The binder covers a mostly helical face of the ribonuclease VapC from Nitratireductor sp., where nonpolar side chains lie among arginines, glutamates and short loops. The binder is a 75-residue minibinder with two helices joined by a long loop.

Target sequence: MTAKYMLDTNVVSAIVSRRSEKLLEKVTATPPGQFCVSAITAGEIEFGLALRPEATRLRHAVSLFMAEVNILPWNGEVALSYGRLRARLVKAGLGLGSIDMLIAAHSLHEGRILVTNDKAFFAIPGFAVEDWNA

Starting binder: SPAARRLRFLIVLYTILVLQPQAVLAGSAEFVGFPGGDSEEDQRPMTEDEFRRNKAYLERQIAEGERELAAELAQ

At the start, the binder's first helix lays F9, V12 and I16 against a target patch that includes L64 and F65. Its loop sets F34 among target S13, I45, L49 and V62, and its second helix rests Y57 near target L24 and T28. Every structure and binding effect described here is computed, not measured. Each mutant alters the binder and is compared with the baseline, the best design so far.

The D38E/R44L variant of the binder is predicted to keep its affinity. Position 38 gives up a hydrogen bond to target N10 but also escapes the like charge of target D118, so the effects may cancel. Position 44 trades contact with target R19 for a backbone hydrogen bond to neighboring R18. The baseline stays.

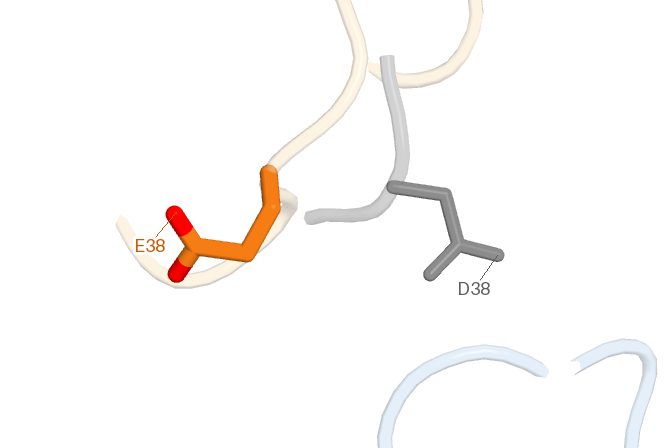
D38E, with the old binder laid onto the new pose and no target residue near enough to draw; in the close-ups, old side chains are gray, new ones orange and target residues blue. In every panel, a dashed line is a polar contact in that particular model; the text counts only contacts that most of the models share.

As a result of V12I/A29L, predicted affinity is neither gained nor lost. Isoleucine, one carbon larger, meets the same target L64 and E68 as valine, while L29 only grazes target R52. The binder's G36 and G37 lose their hydrogen bonds to target N10 at no apparent cost. Neither mutation is kept.

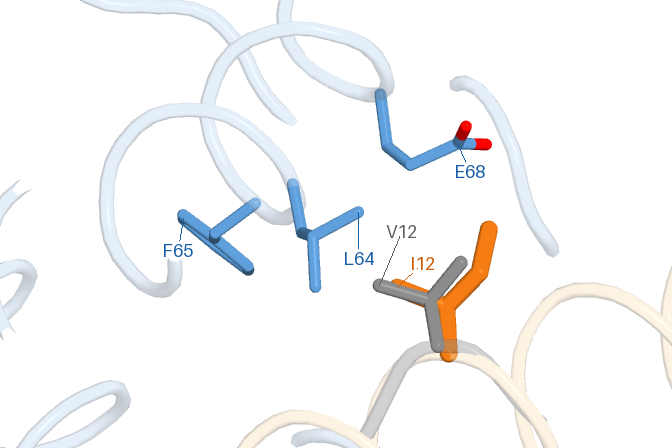
V12I beside target L64, F65 and E68.

Here A29Y/D42W is examined. Modelled binding is essentially unaffected. W42 retains the backbone bond to target R19 and settles against S13, but the binder's F34 slips off target S13 and L49. Y29 hardly reaches target R52. The added bulk seems only to rearrange contacts, and is dropped.

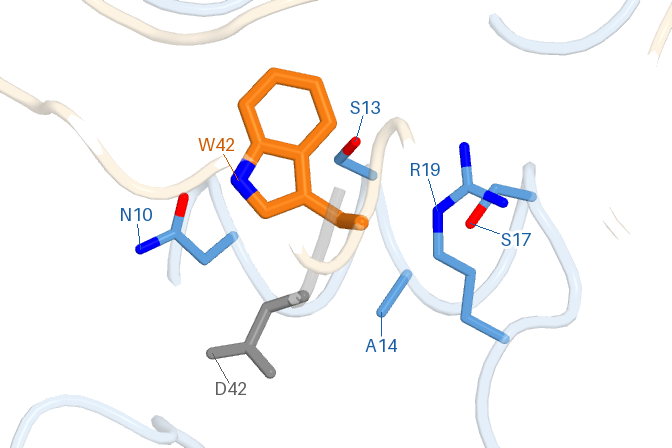
D42W, with the old binder overlaid on the new pose, near target N10, S13, S17 and R19.

R5K/F9M leaves an equally good binder in the prediction. Lysine rests on target P32 as arginine did. Methionine loses target V27 but still covers F35, F65 and E68, suggesting that a flexible nonpolar chain can stand in for the ring. The baseline is unchanged.

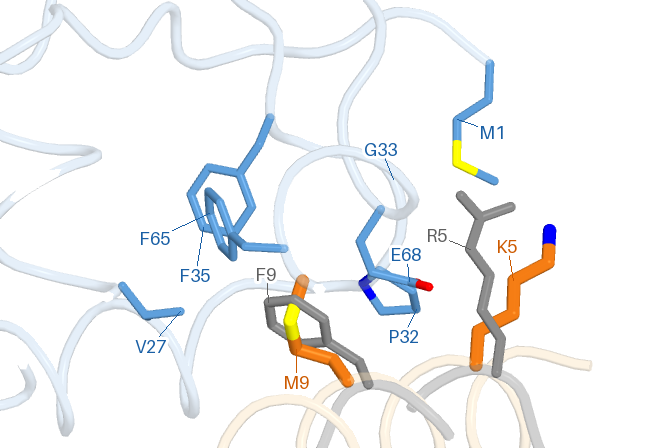
F9M and R5K with target V27, P32, F35, F65 and E68.

The E30D/D42G variant is expected to hold its affinity. The binder's E30 only brushes target A55 in this baseline, so shortening it sacrifices little. G42 loses the backbone bond to target R19, which appears dispensable. The pair is set aside.

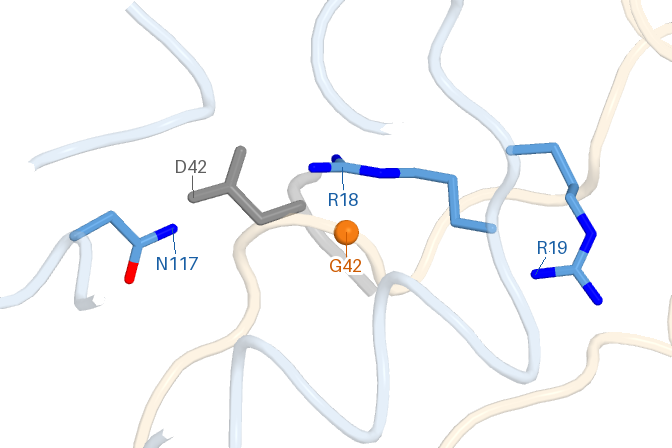
D42G near target R18, R19 and N117.

With V24N/F34S, predicted affinity toward the target is lost. Position 24 has no steady contact in either form. Serine, however, cannot fill the space that F34 occupied among target S13, I45, L49 and V62, and the pose shifts. Removing that nonpolar ring is the likelier cause, and the mutant is discarded.

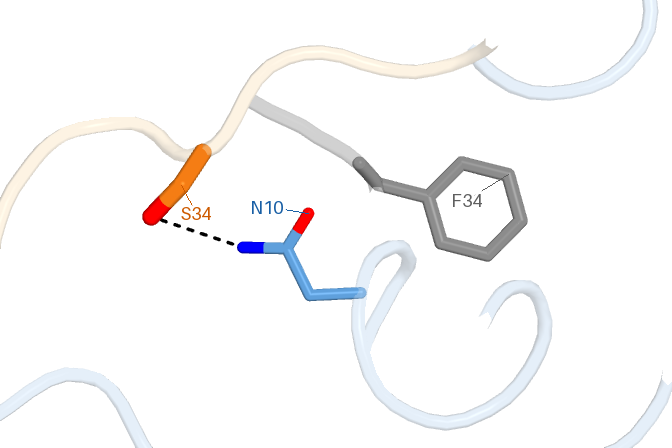
F34S near target N10, with the old binder overlaid on the new pose.

Next comes L19V/Y57F, which leaves computed binding about the same. F57 lacks the hydroxyl that bonded to target T28 but still lies against L24, E25 and T28, so the ring probably matters more than the bond. V19 gives up only a glancing contact with target R57. The baseline stands.

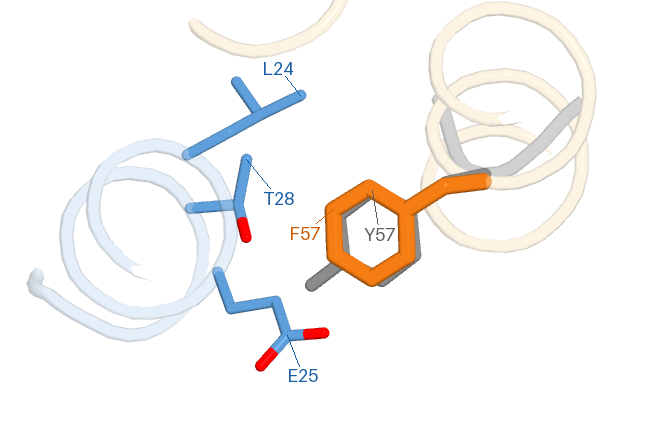
Y57F against target L24, E25 and T28.

R5H/Q43N yields a binder predicted to be just as good. Histidine is another side chain able to lean on target P32, and position 43 is peripheral before and after, skimming target R19. Neither is carried forward.

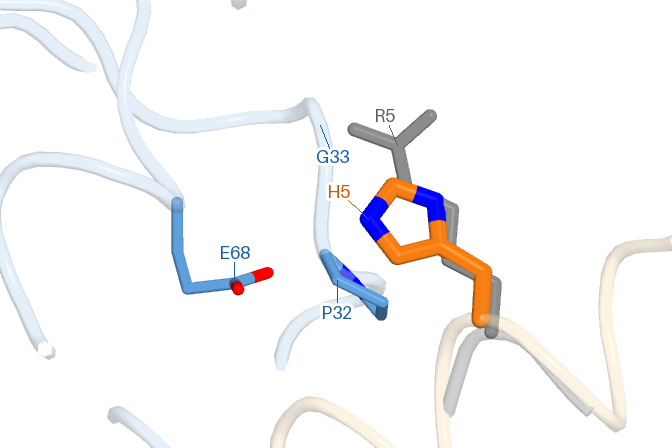
R5H near target P32, G33 and E68.

The R5L/Y57Q variant loses affinity in the model. L5 preserves the contact with target P32, whereas Q57 scarcely touches target L24, E25 and T28 and makes no hydrogen bond to T28. Since phenylalanine was tolerated here, the missing ring is the natural suspect. The pair is rejected.

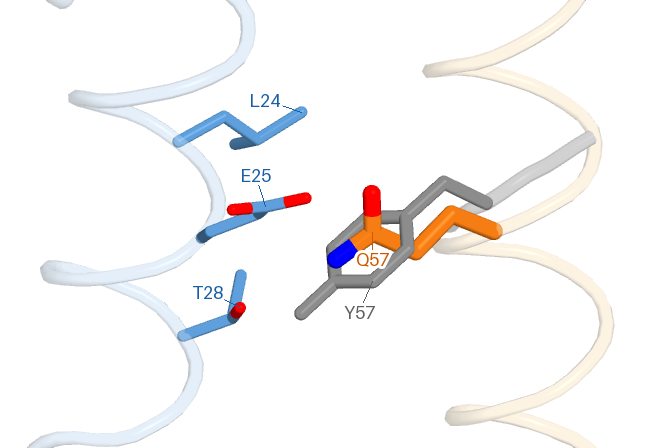
Y57Q beside target L24, E25 and T28.

As a result of L10F/F34Q, predicted affinity falls. F10 meets target T28 just as leucine did, but Q34 leaves the phenylalanine's site and only grazes target N10, I99 and D100. Again a polar residue at 34 comes with a shifted pose, and the baseline is retained.

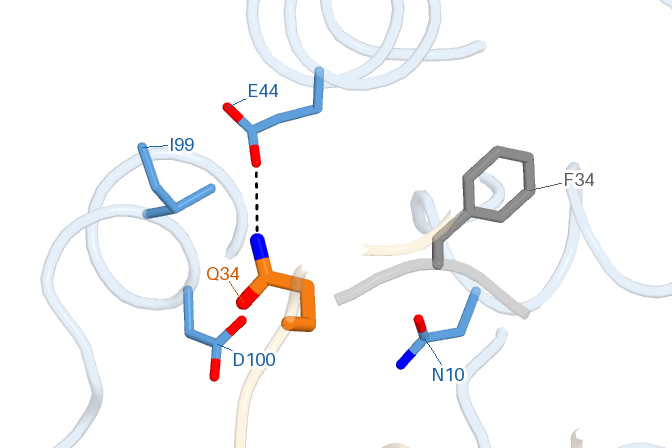
F34Q near target N10, E44, I99 and D100, with the old binder overlaid on the new pose.

Here P35L/N54Q is examined. Binding is predicted to be enhanced. Proline lay on target F47 and G48; leucine reaches T9, I45 and G48, and also frees the backbone from proline's ring. The longer Q54 hydrogen bonds to the backbone of target R19 instead of R18, and adds packing on R19 and E21 to that on L24. Meanwhile the binder's E30 forms hydrogen bonds with target R52, T56 and R57, as G36 and G37 release target N10. A better-seated loop may explain the gain, though neither mutation is tested alone. This mutant becomes the baseline.

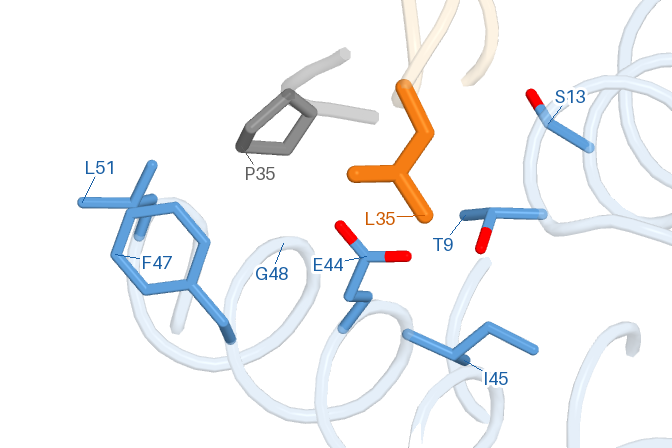
P35L among target T9, I45, F47 and G48.

Q20E/D49E leaves a far weaker binder, by prediction. In this baseline Q20 hydrogen bonds to the backbone of target V16 and S17. E20 instead pairs with target R57, the pose shifts, and the binder's T15 and L19 lose their hold on target L64, H60 and A61. Position 49 makes no steady contact either way, so the new charge plausibly pulls the first helix out of place. The mutant is dropped.

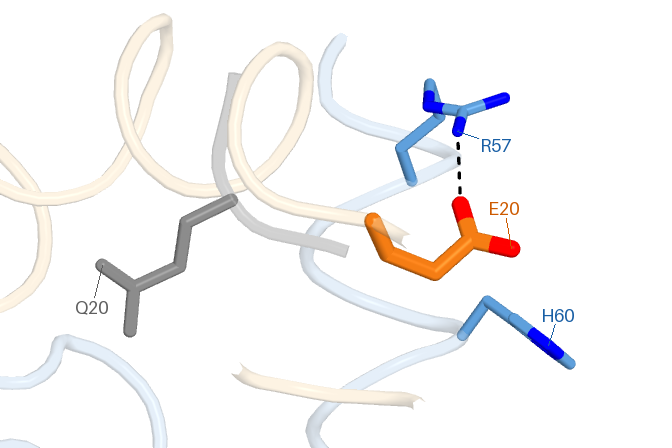
Q20E near target R57 and H60, with the old binder overlaid on the new pose.

The P21Q/A29K variant gains a great deal of predicted affinity. Q21 abandons proline's contact with target R57, and K29, like alanine, barely reaches target R52. Elsewhere the binder's R6 gains a hydrogen bond to the backbone of target T28, and Q20 packs against target S17. These contacts do not explain so large a gain. Removing a proline may relax the first helix, but that is conjecture. Both mutations join the baseline.

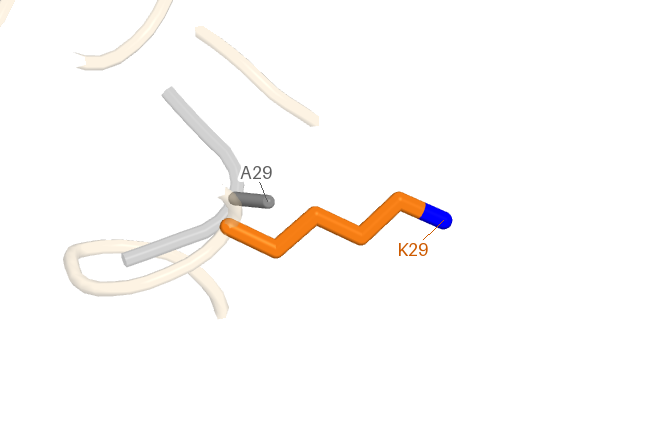
A29K, with no target residue near enough to draw.

With L19K/F34N, computed affinity is lost. K19 keeps leucine's packing on target H60 and A61, adds L64 and hydrogen bonds to H60. N34 bonds to target N10 and S13 but surrenders the ring's packing on G48, L49, L58 and V62. New hydrogen bonds apparently cannot repay that nonpolar burial, although the lysine may share the blame. The baseline holds.

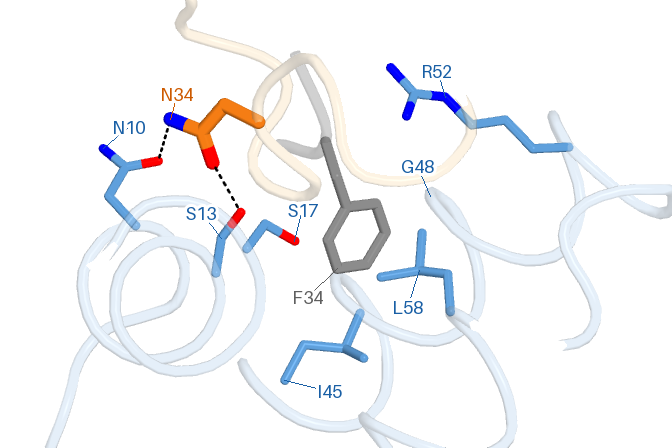
F34N with target N10, S13, I45, G48 and L58.

Now consider E30M/E41M. Modelled binding is diminished. Position 41 loses only a faint contact with target R19. The binder's E30, however, now forms a salt bridge with target R57 and hydrogen bonds to the backbone of T56, R57 and L58. Methionine packs in the same place but cannot replace a carboxylate, which likely accounts for the loss. The earlier tolerance of E30D came before this network existed. The mutant is not kept.

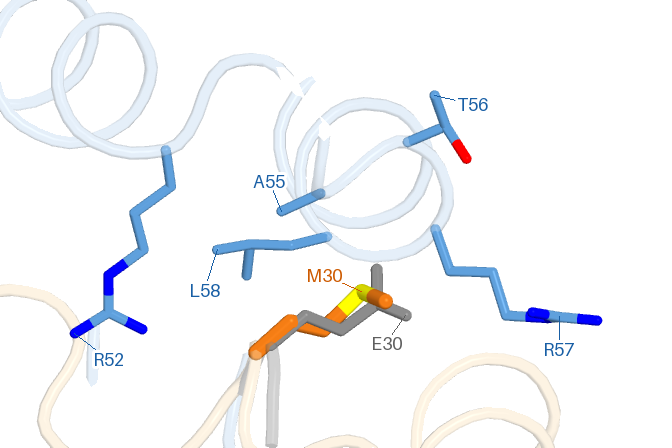
E30M beside target R52, A55, T56, R57 and L58.

L19W/A23W makes for a weaker binder in the prediction. Both tryptophans lie on target R57, and W19 hydrogen bonds to its backbone. Yet position 19 loses target A61, and the binder's T15 and R6 come away from target L64 and P32. The large rings may disturb the seating of the helix, and both are discarded.

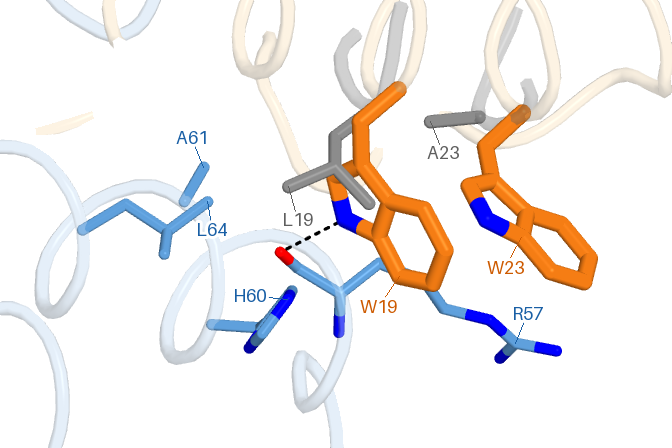
L19W and A23W near target R57, H60, A61 and L64.

The T15E/Q20I variant is predicted to retain its affinity. E15 loosens the contact with target L64. I20 cannot hydrogen bond to the backbone of target S17, but packs on S17 and R18. Position 20 can therefore do without that bond, which suggests that the trouble with glutamate was its charge. The baseline remains.

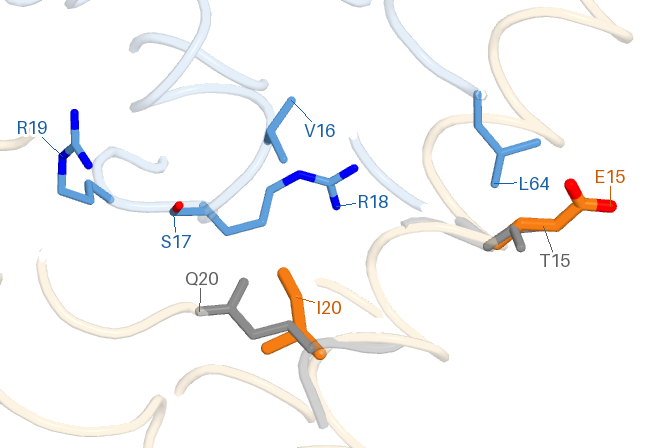
Q20I and T15E with target V16, S17, R18, R19 and L64.

As a result of L35Y/Y57H, expected affinity is neither gained nor lost. Y35 exchanges target I45 and G48 for T9 and E44, with hydrogen bonds to E44 and S13. H57 still covers target L24 and E25 and bonds to T28, consistent with a ring being what this site needs. Neither is adopted.

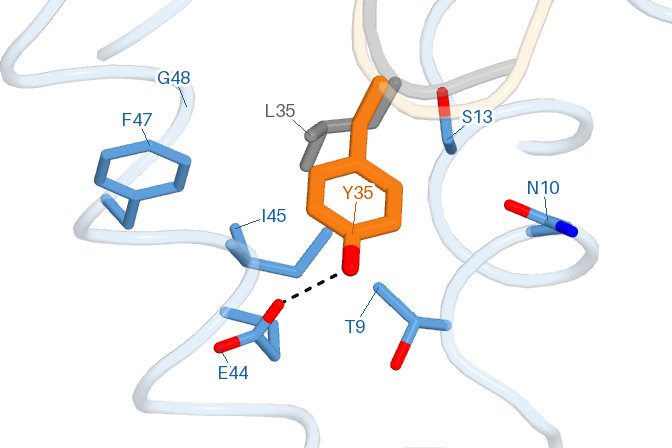
L35Y among target T9, S13, E44, I45 and G48.

The best design overall carries P21Q/A29K/P35L/N54Q. It is predicted to bind far better than the starting binder, with a confidently modelled interface.

Final binder: SPAARRLRFLIVLYTILVLQQQAVLAGSKEFVGFLGGDSEEDQRPMTEDEFRRQKAYLERQIAEGERELAAELAQ

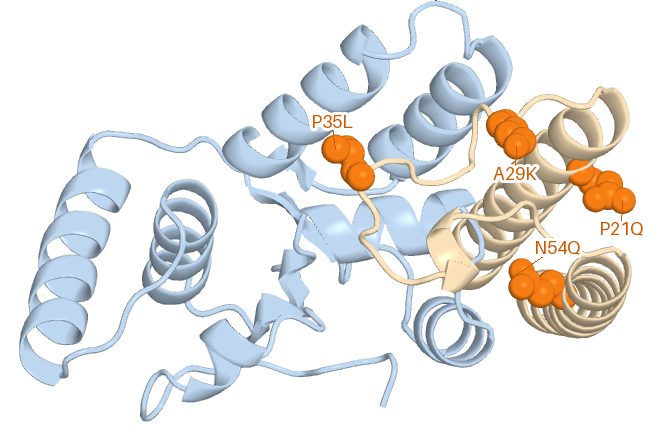
The final complex, with the target pale blue, the binder pale orange and side chains that differ from the start as orange spheres.

For this target, the predictions favor nonpolar side chains at binder positions 9, 12 and 16, over the patch around target L64 and F65. They favor phenylalanine at 34, against target L49, L58 and V62, and glutamate at 30, where it can engage target R57 and the nearby backbone. Position 57 suits an aromatic ring over target L24 and E25, whether tyrosine, phenylalanine or histidine. Leucine at 35 with glutamine at 54, and glutamine at 21 with lysine at 29, are favored as pairs, though tyrosine also serves at 35. Position 5 accepts varied side chains.

The same predictions argue against polar replacements for the binder's F34, glutamine at 57, a negative charge at 20, losing the engaged carboxylate at 30, and tryptophans at 19 and 23 together. Because every mutant changes two residues, these single-position preferences remain inferences.